# Side-chain requirements of a minibinder for a PadR family regulator

The starting design is an 85-residue helical minibinder that lays helix 1, supported by helix 4, against a putative PadR family transcriptional regulator from Bacillota. All structures and binding outcomes here come from computation, not measurement.

Target sequence: MVEGEMLKGVLKILVLKLISNEDLYGYALVKKLTQQSDGLVTIKEGTLYPILHSFEQSKDVSSYWQESETGRKRKYYQITEQGKETLKELITKWRQLETATNNVLGG

Starting design: SDIEDIRLEFRFDMKAYISSSNFKKSNLTDDDLKAIDSLVDEVSEEATDEHVKKVKKKLKRLVKDEDNYKFIMGIIDEFVKEMNQ

Along binder helix 1, Asp5, Leu8 and Glu9 meet the target's Tyr27, while Phe12 sits among target residues including Val30, Leu48 and Tyr49. The binder's Glu9, Asp13 and Glu82 form salt bridges with the target's Arg72 and Arg74 patch, and binder Tyr17 and Phe71 rest against target Trp65. Each step is compared with the parent, the best design so far, and all swaps are in the binder.

## Helix 1 and the adjoining loop

The first step, p.Asn22Glu, reads as a gain in predicted affinity. In the binder loop, Asn22 only grazes target Trp65, whereas the longer glutamate packs against it and forms a hydrogen bond. The extra reach plausibly helps, although binder Glu82 loses its salt bridge to target Arg72. The swap is carried forward.

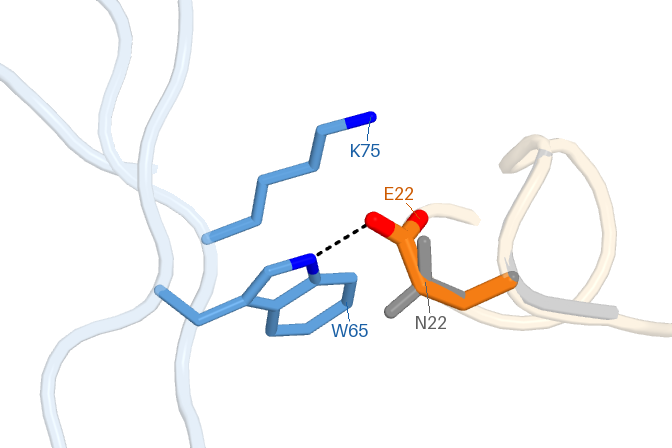
The p.Asn22Glu swap beside target Trp65 and Lys75, with the old side chain gray, the new one orange and target residues blue. In every panel, a dashed line is a polar contact in that particular model; only those that persist from model to model count as bonds in the text.

For p.Asp5Gly/p.Glu9Phe, the computed verdict is strongly destabilizing for binding. In the parent, these helix 1 acids hydrogen-bond to target Tyr27 and Tyr25 respectively, and Glu9 also pairs with target Arg74. Neither replacement side chain can make such bonds, and glycine may loosen the helix. The variant cannot be placed reliably on the target, however, and the two effects cannot be separated.

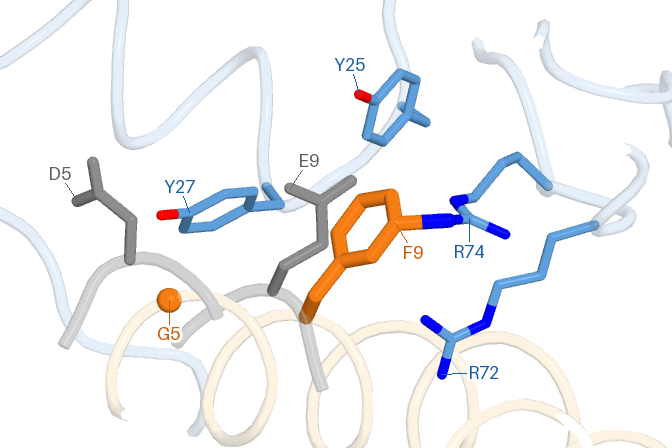
The p.Asp5Gly/p.Glu9Phe swaps with target Tyr25, Tyr27, Arg72 and Arg74.

The predicted call on p.Tyr17Ile is that it does little to binding. Isoleucine packs against target Trp65 as tyrosine does, suggesting that this helix 1 position needs no aromatic ring. The parent is retained.

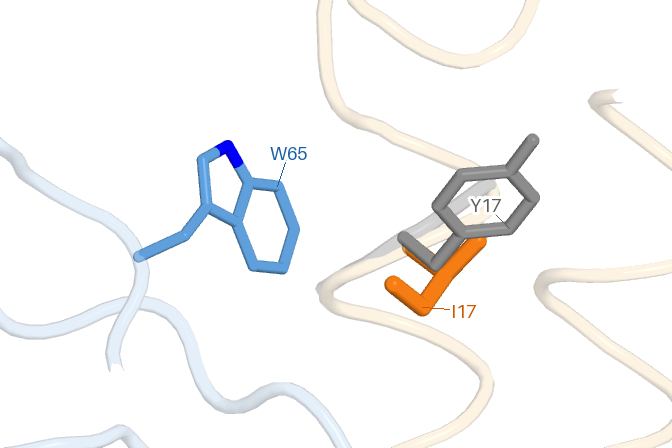
The p.Tyr17Ile swap with target Trp65.

The pair p.Phe12Val/p.Glu78Leu reads as a large loss in predicted affinity. Valine keeps the contacts with target Gly26, Tyr27 and Tyr49 but falls short of Val30, Lys44, Glu45 and Leu48, and binder Asp5 and Glu9 lose their hydrogen bonds to the target tyrosines. On binder helix 4, Leu78 lies against target Arg72 as glutamate does. An underfilled pocket is a likely cause, though neither swap is isolated.

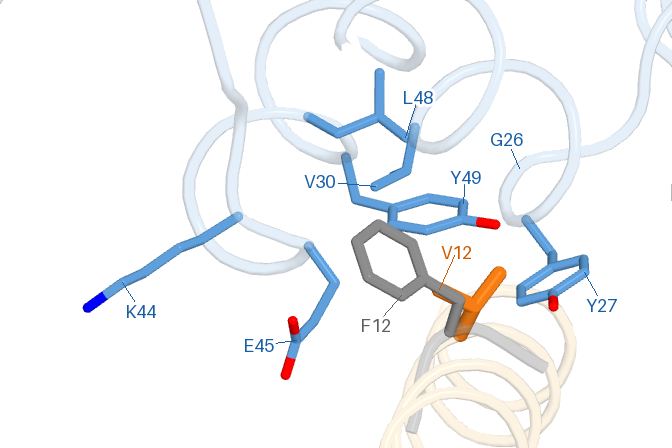
The p.Phe12Val swap with target residues including Tyr27, Val30, Leu48 and Tyr49.

## Around the target's Arg72

The verdict on p.Ile75Asn is stabilizing for modelled binding. Isoleucine on helix 4 scarcely reaches target Arg72, while asparagine packs against it and hydrogen-bonds to the backbone of target Lys73. An amide suits exposed strand backbone, which a hydrocarbon cannot satisfy. Binder Glu9 also gains a salt bridge to target Arg72, and binder Glu82 a hydrogen bond to target Thr70. This variant becomes the parent.

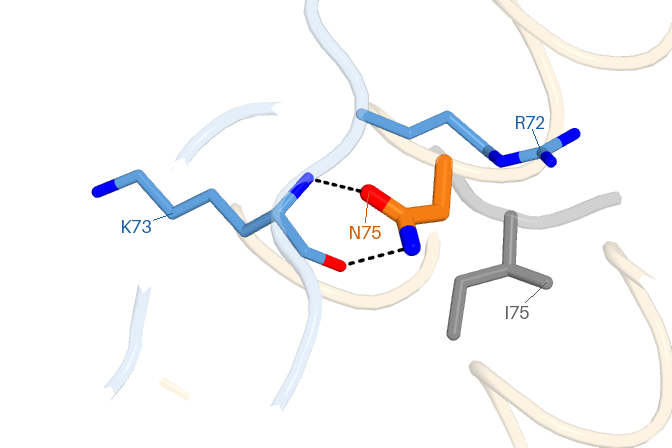
The p.Ile75Asn swap with target Arg72 and Lys73.

Next, p.Asp13Met is predicted to reduce binding sharply. From helix 1, aspartate pairs with both Arg72 and Arg74 of the target; uncharged methionine forfeits both salt bridges and only brushes target Trp65 and Lys73. Hydrogen bonds from binder Glu9 and the Phe12 backbone also disappear, suggesting that the acid helps seat the whole helix.

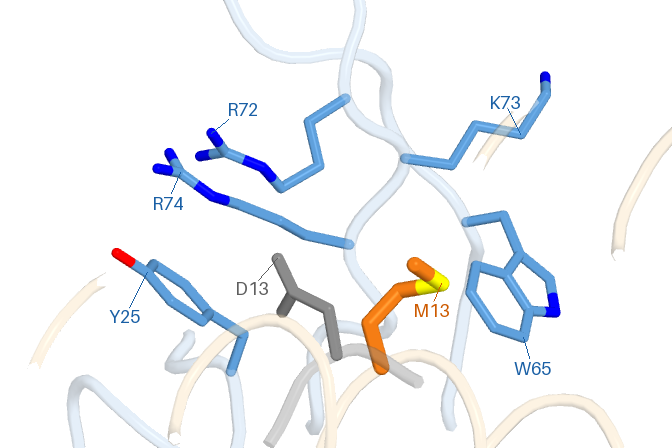
The p.Asp13Met swap with target Tyr25, Trp65, Arg72, Lys73 and Arg74.

The reading for p.Phe79Tyr is probably no real difference in computed affinity. Either ring on helix 4 makes only glancing contact with target Arg72, and the added hydroxyl finds no target partner. The swap is not kept.

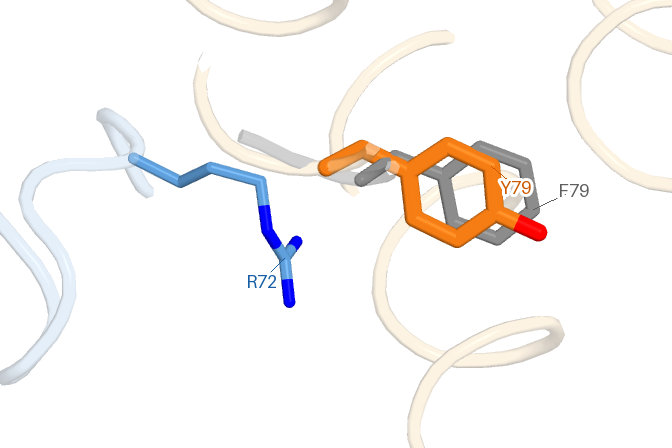
The p.Phe79Tyr swap with target Arg72.

## The central pocket and its charged surroundings

For p.Phe12Leu, the predicted verdict is destabilizing for binding. Leucine preserves the backbone hydrogen bond to target Tyr49 and packing with Tyr27, Glu45 and Tyr49, but loses target Gly26, Val30 and Leu48. As the valine variant also suggests, hydrophobicity alone seems insufficient without the reach and breadth of the phenyl ring.

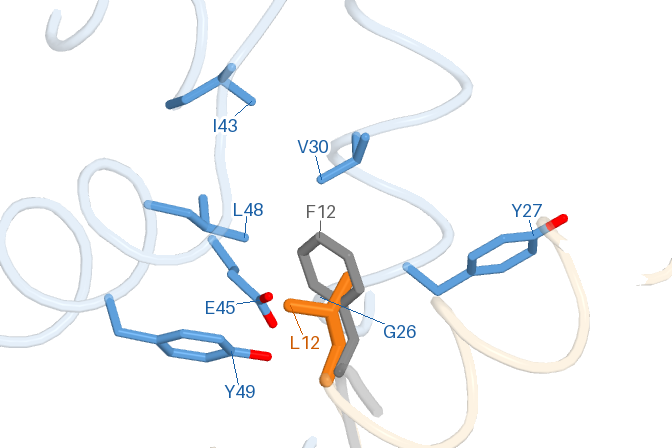
The p.Phe12Leu swap with target residues including Gly26, Val30, Leu48 and Tyr49.

The call on p.Asp5Glu is that predicted binding stays about the same. Near the beginning of helix 1, either acid packs against and hydrogen-bonds to target Tyr27 and pairs with target Lys31. The extra methylene appears to be accommodated without benefit, and aspartate remains.

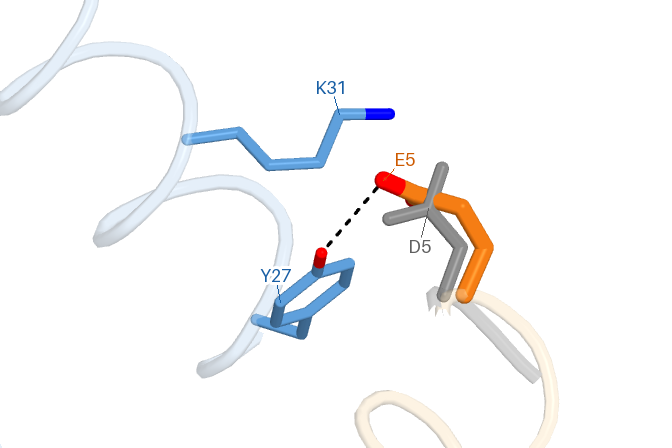
The p.Asp5Glu swap with target Tyr27 and Lys31.

On helix 4, p.Glu78Lys reads as a gain in modelled affinity. Lysine retains the packing against target Arg72 and extends it to Gly71. Charge alone would argue against lysine beside arginine, but the parent's glutamate makes no salt bridge there, so a longer aliphatic stem may matter more. Lys78 joins the parent.

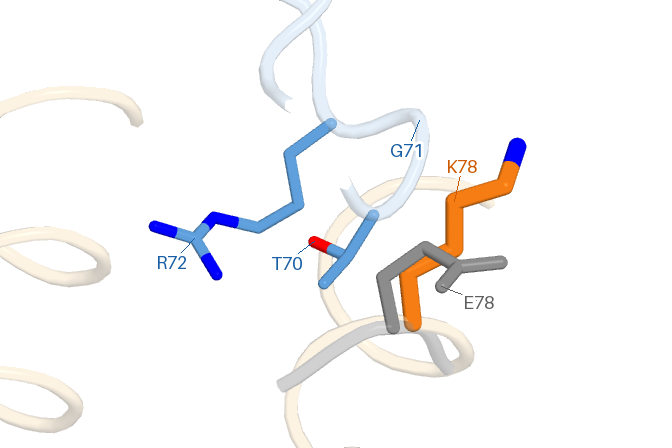
The p.Glu78Lys swap with target Thr70, Gly71 and Arg72.

The computed verdict on p.Arg11Val is neutral for binding. Valine gives up a salt bridge from helix 1 to target Glu45 and hardly contacts that residue. The ion pair apparently contributes little, perhaps because water competes for both charges. The parent keeps arginine.

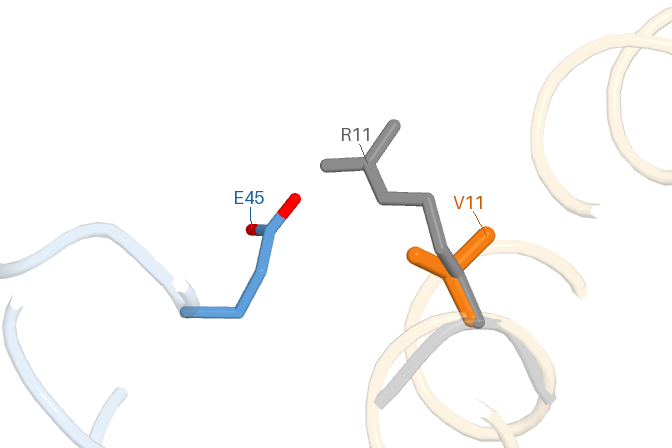
The p.Arg11Val swap with target Glu45.

## Along the target's aromatic side chains

Late in helix 1, p.Ser19Asp is predicted to reduce binding. Serine lightly touches target Tyr49 and His53, and aspartate keeps only the marginal Tyr49 contact. These contacts explain little, though an unpaired charge near the interface may be costly to desolvate.

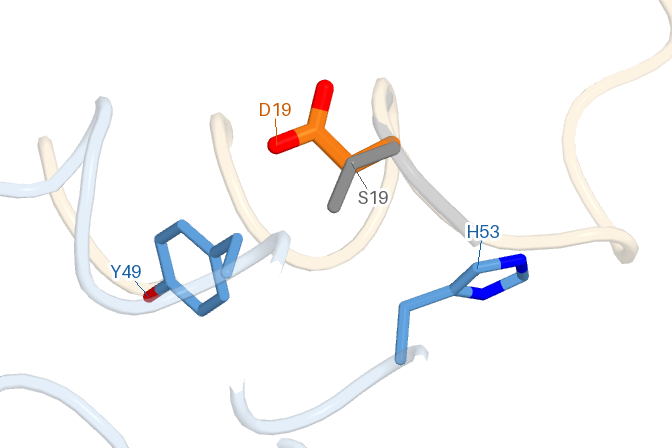
The p.Ser19Asp swap with target Tyr49 and His53.

The reading for p.Ala16Asn is a loss in expected affinity. Like alanine, asparagine packs against target Tyr49, and it adds contact with target Lys75 and a hydrogen bond to target Tyr77. Neighboring binder Lys15, however, loses its packing against Tyr49. The larger polar group may crowd this part of helix 1, at a cost that its new contacts do not repay.

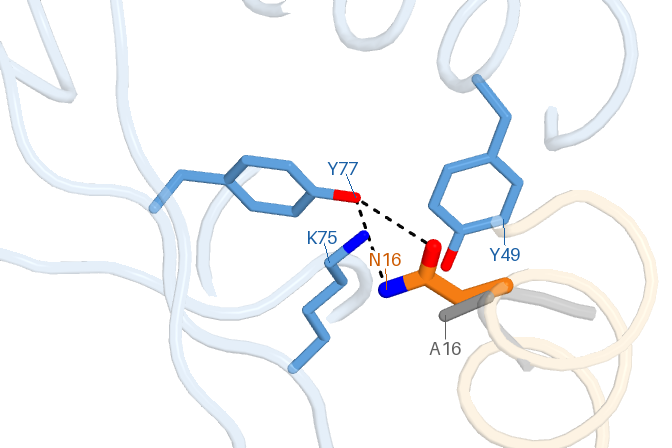
The p.Ala16Asn swap with target Tyr49, Lys75 and Tyr77.

For p.Leu8Asn/p.Tyr17Gly, the verdict is neutral for predicted binding. Binder Asn8 keeps the packing with target Tyr27 and adds a hydrogen bond, while Gly17 nearly loses touch with target Trp65. Binder Glu22 also leaves Trp65 for a salt bridge with target Lys75. Gains and losses may cancel, and neither swap is kept.

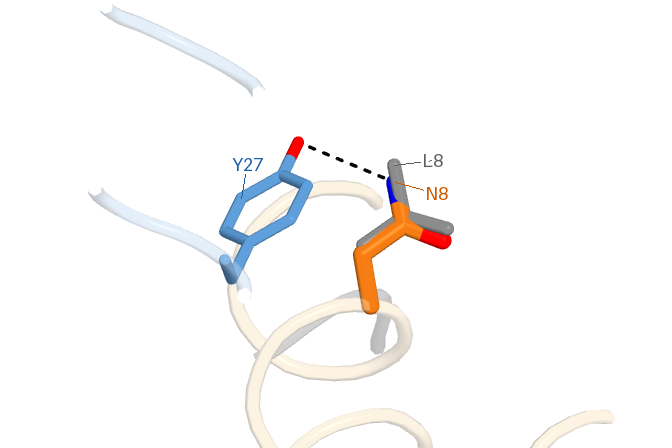
The p.Leu8Asn swap with target Tyr27.

The predicted call on p.Leu8Ile is that it reduces binding. Both isomers lie against target Tyr27, so the contacts do not account for the difference. Branching at the beta carbon, absent from both leucine and asparagine, may fit this helical position less well.

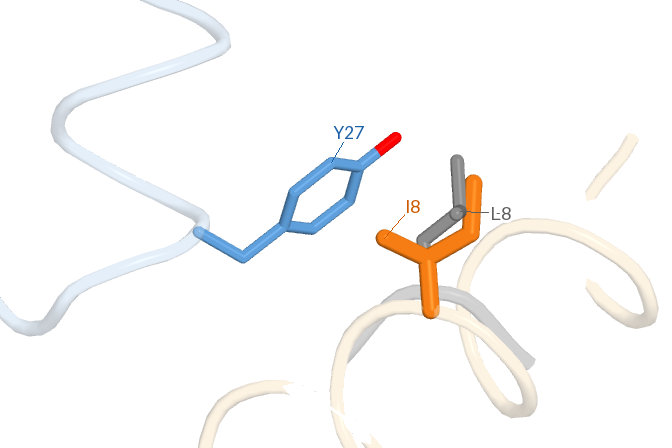
The p.Leu8Ile swap with target Tyr27.

The pair p.Lys15Ala/p.Tyr17Ile reads as a gain in computed affinity. Binder Ala15 trades lysine's salt bridge to target Glu45 for packing and still meets target Tyr49, while Ile17 maintains contact with target Trp65. The binder's Phe12, Ser20 and Asn75 gain packing with target Lys44, Trp65 and Lys73 respectively, suggesting a closer fit. Because p.Tyr17Ile alone is neutral in the predictions, alanine is the likelier contributor, though that comparison uses an earlier parent. Both swaps are carried forward.

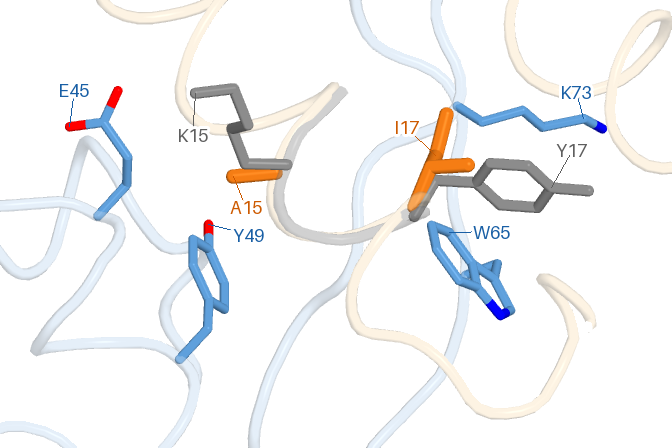
The p.Lys15Ala/p.Tyr17Ile swaps with target Glu45, Tyr49, Trp65 and Lys73.

The modelled verdict on p.Glu22Trp is destabilizing for binding. The loop loses glutamate's hydrogen bond and packing with target Trp65, and the new ring finds no consistent partner. Binder Ser20 also parts from Trp65. The site seems to favor a flexible polar side chain over aromatic bulk, and the parent stands.

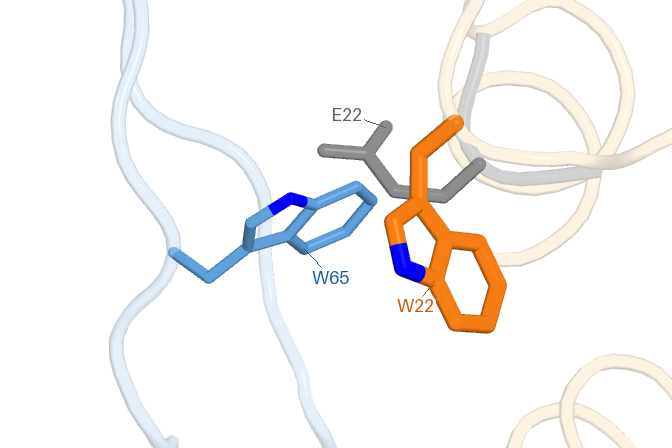
The p.Glu22Trp swap with target Trp65.

## The interface as a whole

The best design carries p.Lys15Ala/p.Tyr17Ile/p.Asn22Glu/p.Ile75Asn/p.Glu78Lys. It is predicted to bind far better than the starting design, with a confidently modelled interface.

Final design: SDIEDIRLEFRFDMAAIISSSEFKKSNLTDDDLKAIDSLVDEVSEEATDEHVKKVKKKLKRLVKDEDNYKFIMGNIDKFVKEMNQ

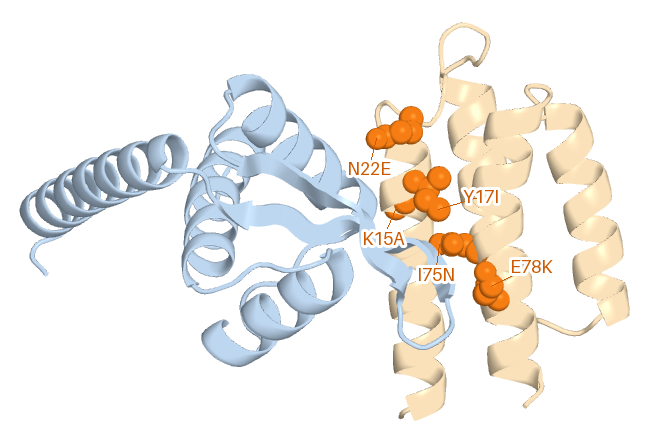
The final complex, with the target pale blue, the binder pale orange and side chains that differ from the start as orange spheres.

The predictions favor a binder anchored by helix 1, with Phe12 filling the pocket between target Tyr27, Val30, Leu48 and Tyr49, and Asp13 pairing with target Arg72 and Arg74. Acids at binder positions 5 and 9 also appear valuable, although they are only removed together. Alanine is preferred at binder positions 15 and 16, facing target Tyr49. Further support comes from binder Glu22 at target Trp65, binder Asn75 at the target's Lys73 backbone, and binder Lys78 along target Gly71 and Arg72.

Binder positions 11, 17 and 79 tolerate the replacements tried. The predictions disfavor a smaller aliphatic residue at 12, loss of the acid at 13, isoleucine at 8, asparagine at 16, aspartate at 19 and tryptophan at 22.